The target was large ribosomal subunit protein uL22c from Chlorokybus atmophyticus.

Target sequence: MTQTGKSNIEAKAFARYITMSPYKVRRIVDQIRGRSYEEALMILQFMPYRACNPVLKVLYSAAANAKHNLGLNKSELSISEVKVDQGPVMKRFQPRAQGRGYPIRKPTCHISLTVKGLK

Starting nanobody binder, numbered sequentially along the chain: QVQLVESGGGSVQAGGSLRLSCAASGTELIIKPVGWFRQAPGKEREGVAALFSPLDRTYYADSVKGRFTVSLDNAKNTVYLQMNSLKPEDTALYYCAAGRRFRRGSLRPEDYDYWGQGTQVTVSA

The two are predicted to dock like this:
């Protein structure tokens, strides 16, 4: 059950190119950093923000990786690391009736989430 | 827009089996509580089975334990109810439901926010 010379009880998941502000997603992951897997699920389900869905998916995936690949019990997992990196800013053109358009910026981000077992 | 569409209902003799399916669009069932409910004529809608995949929790009504199995295929965004050893009292309109928040052991209809239109299961003696 040991991985690569580190703690033998960690698993990771990623979500890339999420079309949401890294600032908004960081506010959400700050609420779950260091919490147990079960507590984090409950917190995310009560938060009314659209950005909770990709965080929930990454959290689910990390826990599934821990269970499937390492045999860890989901009830004993905690969130050891969550990073939100800025991704490319997507630029869109919005036409206007006056013959000129304005660029619209759509931020993206990448989420990296690590869970670890207690045993 | 969330939509849940049940299928797989039909008529079967007692002791037989059926597998119901519920395909979802507009939401991802893998991160939500999902349940199966049924309503026989003249009766209240009752919970049959529930699944919350993030915690690997399944719940069953006592009347169906050991006979019914709920499962989910994430790739198809579809939840299933495998019904074995069917009895005439299992005859009902079966509904798929999804909620926004997990509640431990919930087979109560009021804990679910999205509902399908149902699929009929009829079990002959």
């Amino acid at each position: 059950m040991t991985q690569t010379g580190k703690s033998n009880i960690e698993a990771k998941a990623f979500a890339r190119y999420i079309t949401m502000s890294p600032y908004k997603v960081r506010r959400i992951v700050d609420q779950i950093r260091g919490r147990s897997y079960e507590e984090a699920l409950m917190i995310l389900q009560f938060m009314p923000y659209r950005a909770c869905n990709p965080v929930l998916k990454v959290l689910y995936s990390a826990a599934a990786n821990a269970k499937h690949n390492l045999g860890l019990n989901k009830s004993e997992l905690s969130i050891s690391e969550v990073k939100v990196d800025q991704g490319p800013v997507m630029k869109r053109f919005q036409p206007r009736a006056q013959g000129r358009g304005y660029p619209i910026r759509k931020p993206t981000c990448h989420i990296s989430l690590t869970v670890k077992g207690l045993k | 827009q969330v939509q849940l569409v049940e299928s797989g209902g039909g008529s079967v003799q007692a002791g037989g089996s059926l597998r119901l399916s519920c395909a979802a669009s507009g939401t991802e069932l893998i991160i939500k509580p999902v349940g199966w409910f049924r309503q026989a004529p003249g009766k209240e809608r009752e919970g049959v089975a529930a699944l919350f995949s993030p915690l690997d929790r399944t719940y069953y009504a006592d009347s169906v334990k050991g006979r019914f199995t709920v499962s989910l295929d994430n790739a198809k965004n579809t939840v299933y109810l495998q019904m074995n050893s069917l009895k005439p009292e299992d005859t009902a309109l079966y509904y798929c439901a999804a909620g926004r928040r997990f509640r431990r052991g919930s087979l109560r209809p009021e804990d679910y926010d999205y509902w399908g239109q149902g699929t009929q299961v009829t079990v002959s003696a």

All structures and binding outcomes here were computed predictions, not measurements.

The first candidate, Pro54Ala, changed a binder CDR2 proline that rested against target Leu41 and Tyr60 and made a backbone hydrogen bond to Tyr37. The variant was predicted to bind far less strongly than its parent, the starting design. It could not be placed reliably, suggesting that proline's rigid ring shaped the loop for binding.

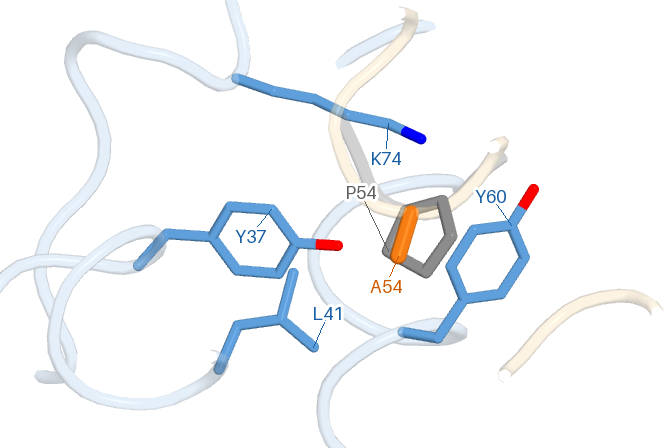
Pro54Ala, with the old side chain gray, the new one orange, and target Tyr37, Leu41, Tyr60 and Lys74 blue. These views use one predicted model apiece and draw its polar contacts as dashes; a bond that most other predictions lack is treated as absent in the text.

The next candidate combined Ile30Tyr in CDR1, Phe52Trp in CDR2 and Arg101Val in CDR3. Ile30 had touched target Tyr60 and Phe52 target Gln45, while Arg101 met target Phe46 and hydrogen-bonded to Gln45's backbone. The predicted verdict: an improvement, making this the new parent. Both aromatics kept their predecessors' partners, Val101 contacted Gln45 and Phe46, and binder Arg100 took over the hydrogen bond. Larger rings may have buried more surface, but no mutation could be credited individually.

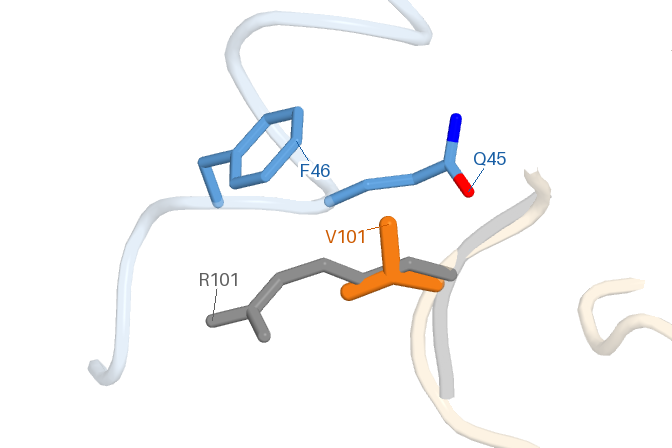
Arg101Val beside target Gln45 and Phe46.

Pro54Asp revisited the proline beside target Tyr37, Leu41 and Tyr60. With this mutation, affinity was expected to fall sharply. Again no dependable pose emerged, and the similar result with alanine pointed to the missing ring more than the added charge.

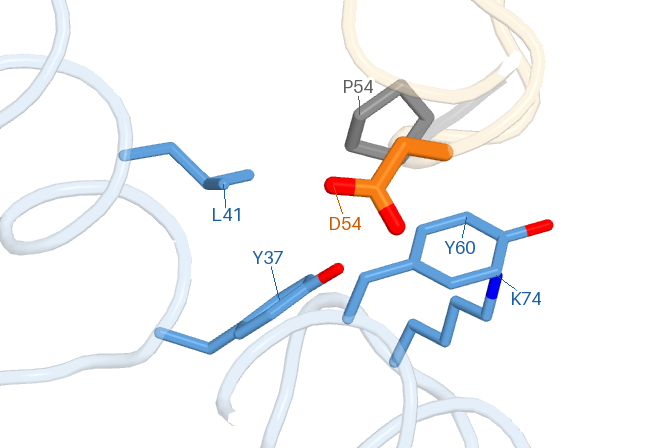
Pro54Asp laid onto the parent's pose, near target Tyr37, Leu41 and Tyr60.

Asp56Trp replaced a CDR2 aspartate that formed salt bridges with target Lys67 and Lys74. Under this mutation, modelled binding was far worse. Tryptophan touched both lysines but could not balance their charge, and binder Arg57 now lay near Lys74, probably adding repulsion.

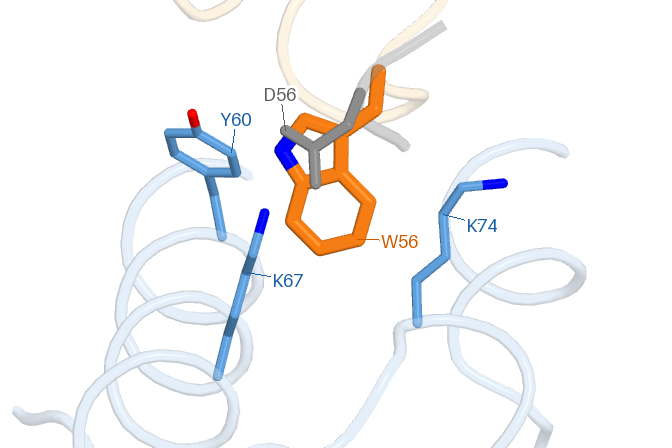
Asp56Trp with target Tyr60, Lys67 and Lys74.

Tyr30Arg, Ile31Asn and Val101Ala together altered residues touching target Tyr60, Lys57 and the Gln45–Phe46 pair, respectively. Put simply, the binder was predicted to stick far less tightly. No reliable pose remained to interpret, though the loss of hydrophobic surface in CDR1 was a plausible cause.

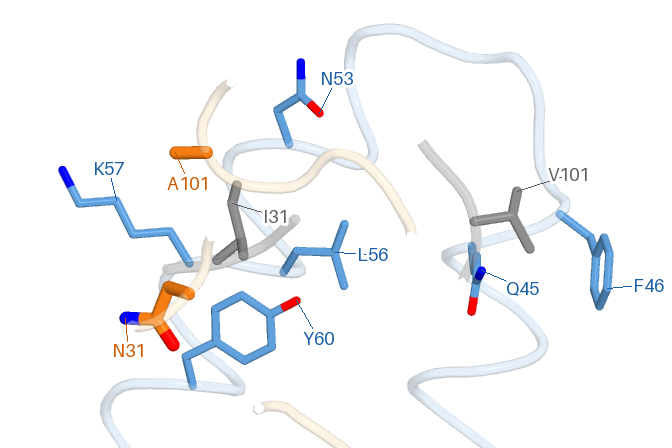
Ile31Asn and Val101Ala with target Gln45, Phe46, Leu56 and Lys57.

Another candidate carried Tyr30Trp, Asp56Glu and Arg57Lys. In the parent, Tyr30 met target Tyr60, Asp56 paired with target Lys67 and Lys74, and Arg57 with target Glu38. The prediction suggested much weaker binding. Trp30 touched target Lys57 and Tyr60, and Glu56 kept the salt bridges, but the binder's new lysine lost Glu38. Conserving charge was apparently not enough, although the bulkier tryptophan could also have contributed.

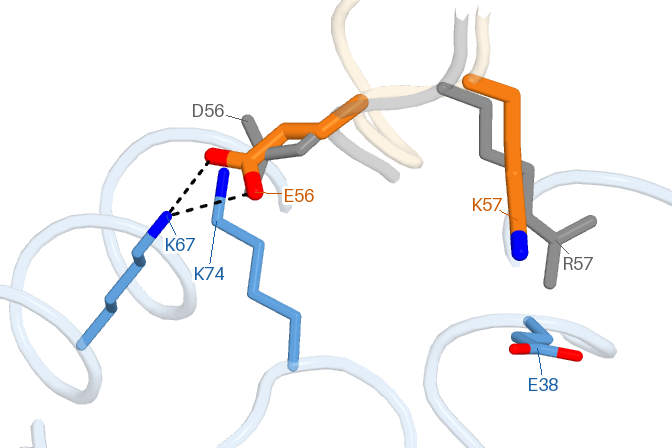
Asp56Glu and Arg57Lys with target Glu38, Lys67 and Lys74.

Ile31Val shortened a CDR1 side chain lying against target Lys57. The computed result: a regression from the parent. Valine touched target Leu56 instead, and new hydrogen bonds elsewhere to target Tyr60 did not compensate, so isoleucine's extra reach may have mattered.

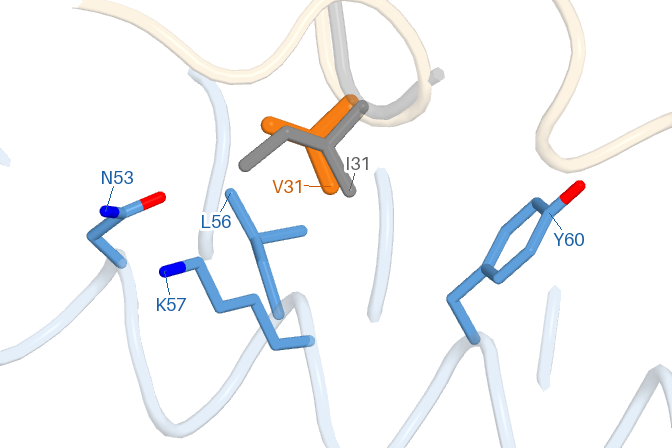
Ile31Val near target Leu56, Lys57 and Tyr60.

Ile31Glu put an acid in place of the same isoleucine beside target Lys57. For a binder carrying it, predicted affinity dropped steeply. Glutamate formed a salt bridge with that lysine and touched target Tyr60, but binder Arg100 and Val101 lost target Gln45. The ion pair probably could not repay the cost of drawing a charge out of water.

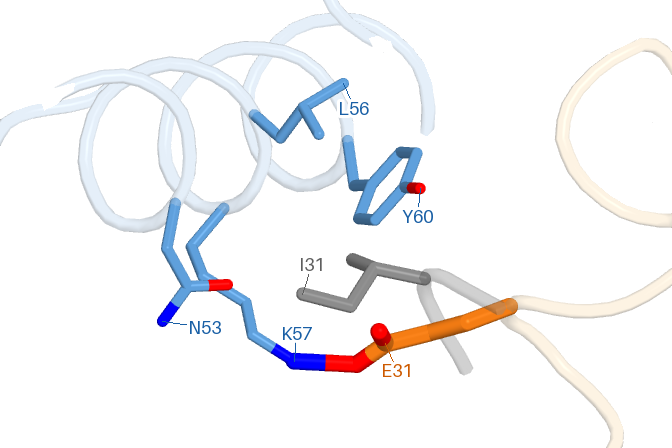
Ile31Glu near target Leu56, Lys57 and Tyr60.

Leu55Ile reshaped a CDR2 residue nestled against target Tyr37, Glu38 and Leu41. Under this mutation, computed binding was worse. Isoleucine missed Leu41, and the salt bridge from binder Arg57 to Glu38 disappeared. Branching closer to the backbone seemed to fit this patch less well.

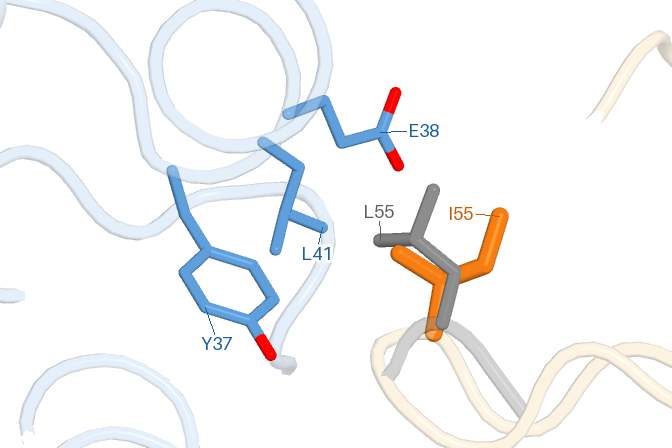
Leu55Ile with target Tyr37, Glu38 and Leu41.

Arg100Gly removed the CDR3 side chain that hydrogen-bonded to the backbone of target Gln45. In short, the modelled binder held on less tightly. Glycine only grazed Gln45 and may have loosened the loop, outweighing a new contact between binder Trp52 and target Met42.

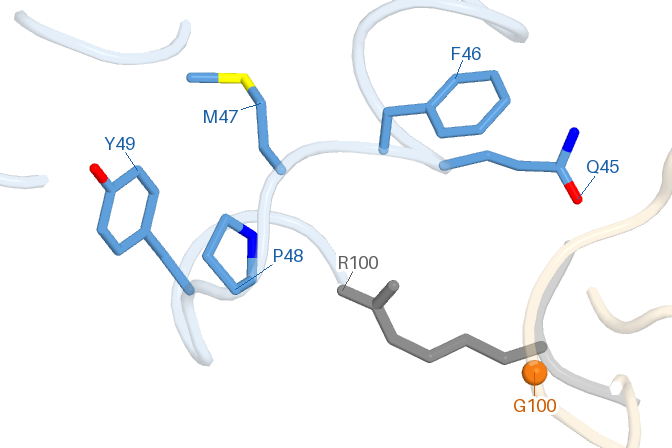
Arg100Gly near target Gln45, Phe46 and Tyr49.

Phe102Tyr added a hydroxyl to a CDR3 residue whose backbone hydrogen-bonded to target Gln45. This variant seemed, in the prediction, to bind about as strongly as the parent, which was retained. The bond survived, as suited a main-chain interaction, and gains at target Lys74 perhaps offset other losses at Gln45.

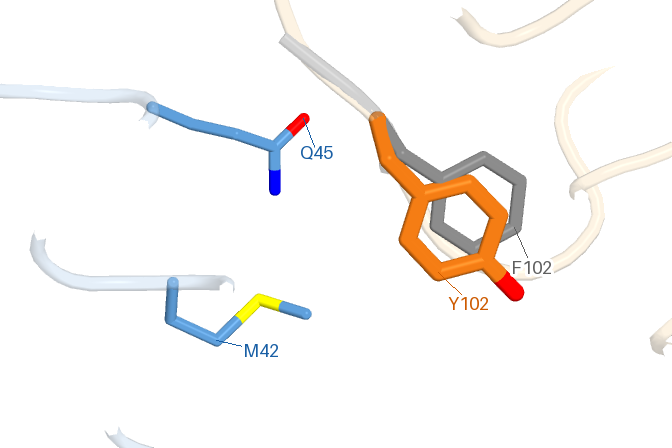
Phe102Tyr beside target Met42 and Gln45.

Tyr30Pro replaced the aromatic ring resting on target Tyr60. The predicted verdict: a large regression. Proline still touched Tyr60, so the contacts did not readily explain the size of the drop. Its smaller surface or constrained backbone may have suited CDR1 poorly.

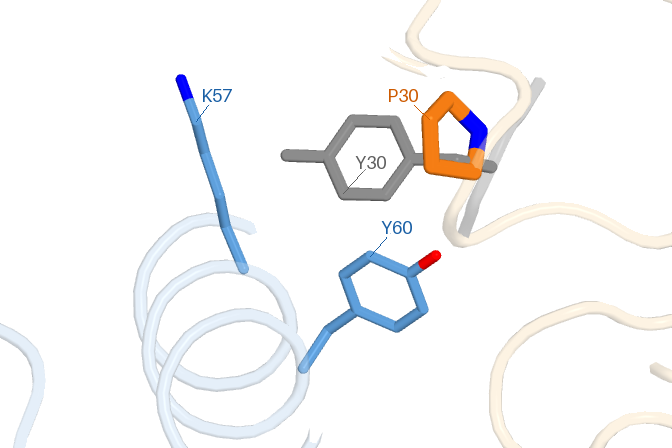
Tyr30Pro beside target Lys57 and Tyr60.

Val101Asn put a polar amide where valine touched target Gln45 and Phe46. With this mutation, affinity was expected to rise, and the candidate became the parent. Asn101 made no steady contact, but the pose shifted: binder Ser53 engaged target Tyr60 and Lys74, while binder Ile31 left target Lys57 and Trp52 left Gln45. The benefit probably came from this resettling, a reminder that mutations can act indirectly.

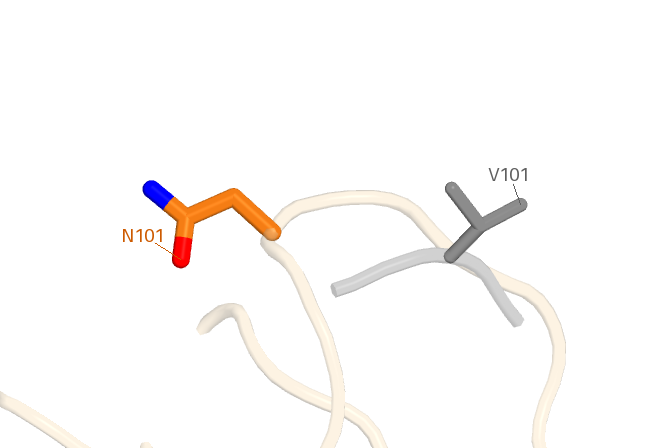
Val101Asn, with the old binder laid onto the new pose and no target residue close enough to draw.

Glu28Phe, Ser53Trp and Phe102Gln came together. Glu28 had paired with target Lys57, Ser53 had hydrogen-bonded to target Tyr60 and Lys74, and Phe102 had leaned on target Gln45 and Leu56. Under these mutations, predicted binding was far worse. No trustworthy pose emerged; crowding at binder position 53 was one possible cause among several.

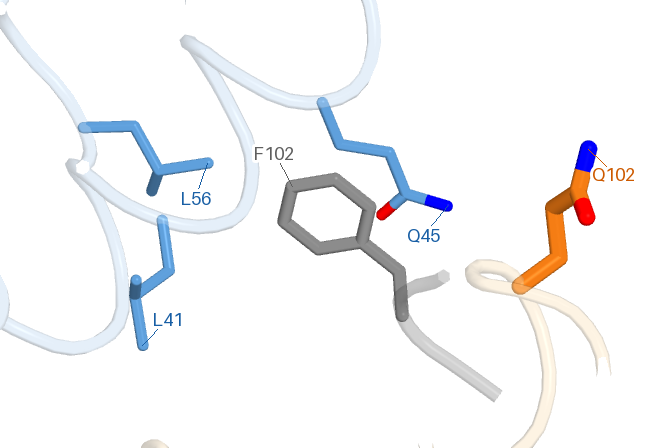
Phe102Gln laid onto the parent's pose, near target Leu41, Gln45 and Leu56.

Asp56Gly, Arg57Thr and Phe102Tyr changed the binder's salt-bridge partners for target Lys67, Lys74 and Glu38, plus its ring against target Gln45 and Leu56. Put simply, the computed grip was far weaker. The binder could not be positioned confidently. Since Phe102Tyr had been neutral in the previous parent, the lost charges were the likelier cause.

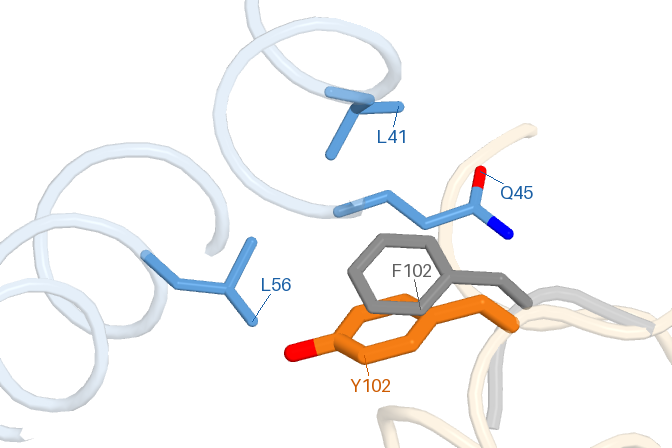
Phe102Tyr laid onto the parent's pose, near target Leu41, Gln45 and Leu56.

Glu28Gln neutralized the CDR1 acid paired with target Lys57. The modelled variant appeared to bind less strongly than the parent. Glutamine, though similar in size, kept no stable contact, implying that charge held this pairing together.

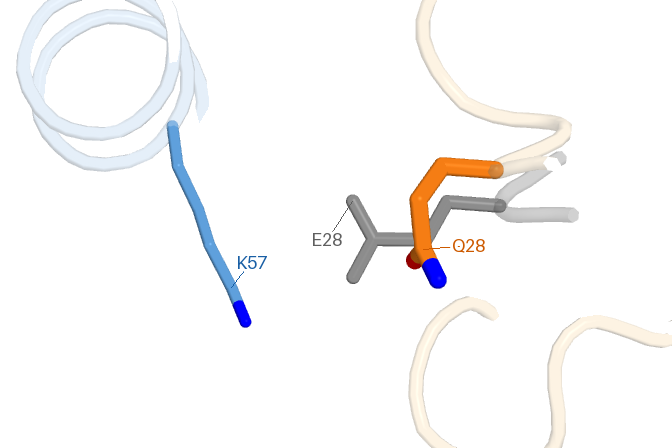
Glu28Gln with target Lys57.

Ser53Asp changed the CDR2 serine that lay against target Tyr60 and hydrogen-bonded to it and to target Lys74. The computed result: a step back from the parent. Aspartate kept the hydrogen bonds, but neither it nor binder Pro54 nestled against Tyr60, suggesting that a small, neutral residue allowed a closer fit.

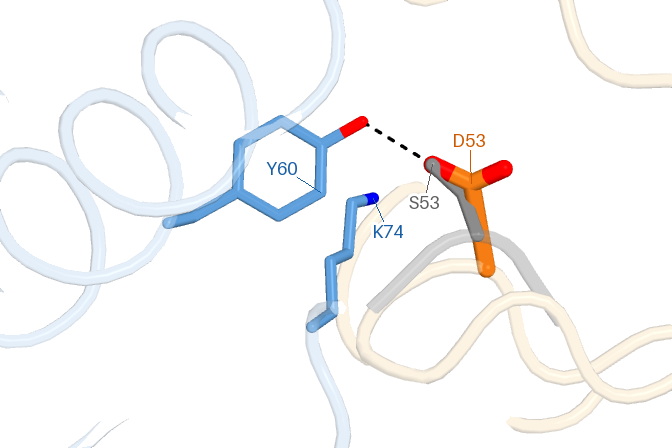
Ser53Asp with target Tyr60 and Lys74.

Tyr30Phe, Arg57Lys and Gly99Ser altered a tyrosine spanning target Leu56, Lys57 and Tyr60, the arginine paired with target Glu38, and a CDR3 glycine without steady contacts. Under these mutations, predicted binding was worse. Phe30 missed Leu56, Ser99 found no partner, and lysine again failed to engage Glu38. That repeated loss hinted at a need for arginine's reach, though Arg57Lys was never tried alone.

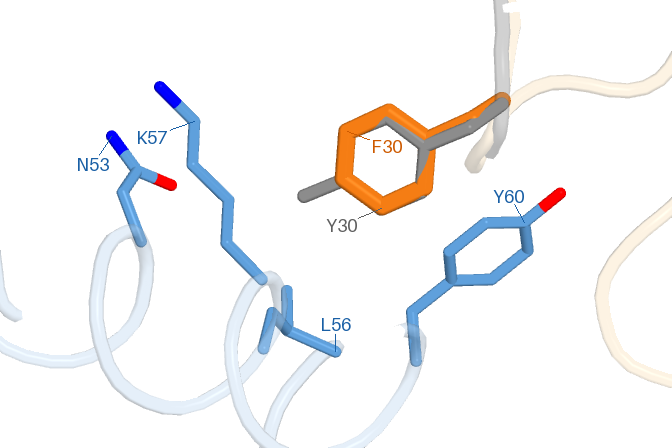
Tyr30Phe near target Leu56, Lys57 and Tyr60.

The best design overall carried Ile30Tyr, Phe52Trp and Arg101Asn, the last reached by way of valine. It had a confidently modelled interface and was predicted to bind far better than the starting design.

Final sequence: QVQLVESGGGSVQAGGSLRLSCAASGTELYIKPVGWFRQAPGKEREGVAALWSPLDRTYYADSVKGRFTVSLDNAKNTVYLQMNSLKPEDTALYYCAAGRNFRRGSLRPEDYDYWGQGTQVTVSA

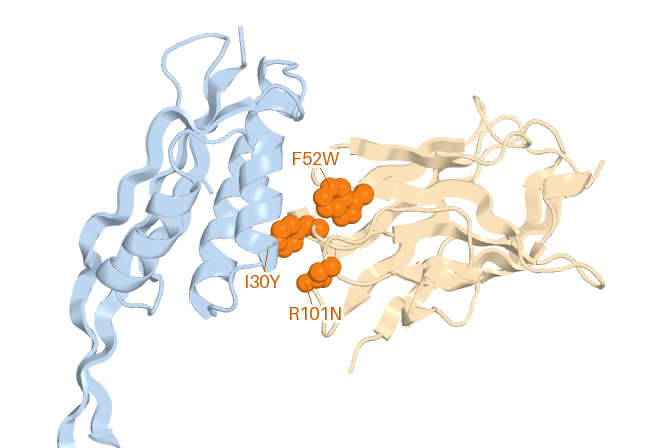
The final complex, with the target pale blue, the binder pale orange and side chains differing from the start as orange spheres.

The predictions favored a binder anchored by CDR2: a small, neutral Ser53 and rigid Pro54 against target Tyr60, and Leu55 against target Tyr37, Glu38 and Leu41. They favored matched charges around this core, with binder Asp56 facing target Lys67 and Lys74, binder Glu28 facing target Lys57 and, on less direct evidence, binder Arg57 facing target Glu38. CDR1 did best with aromatic Tyr30 and hydrophobic Ile31 along the target helix bearing Leu56 and Tyr60. In CDR3, arginine outperformed glycine at 100, either phenylalanine or tyrosine served at 102 in the earlier pose, and polar Asn101 needed no direct contact.

The changes to avoid, by these predictions, were replacing the binder's Pro54, removing its paired charges, placing proline at 30, or adding acids at 31 or 53. Even conservative swaps at 31 and 55 lowered predicted binding, so side-chain shape appeared to matter alongside chemical class.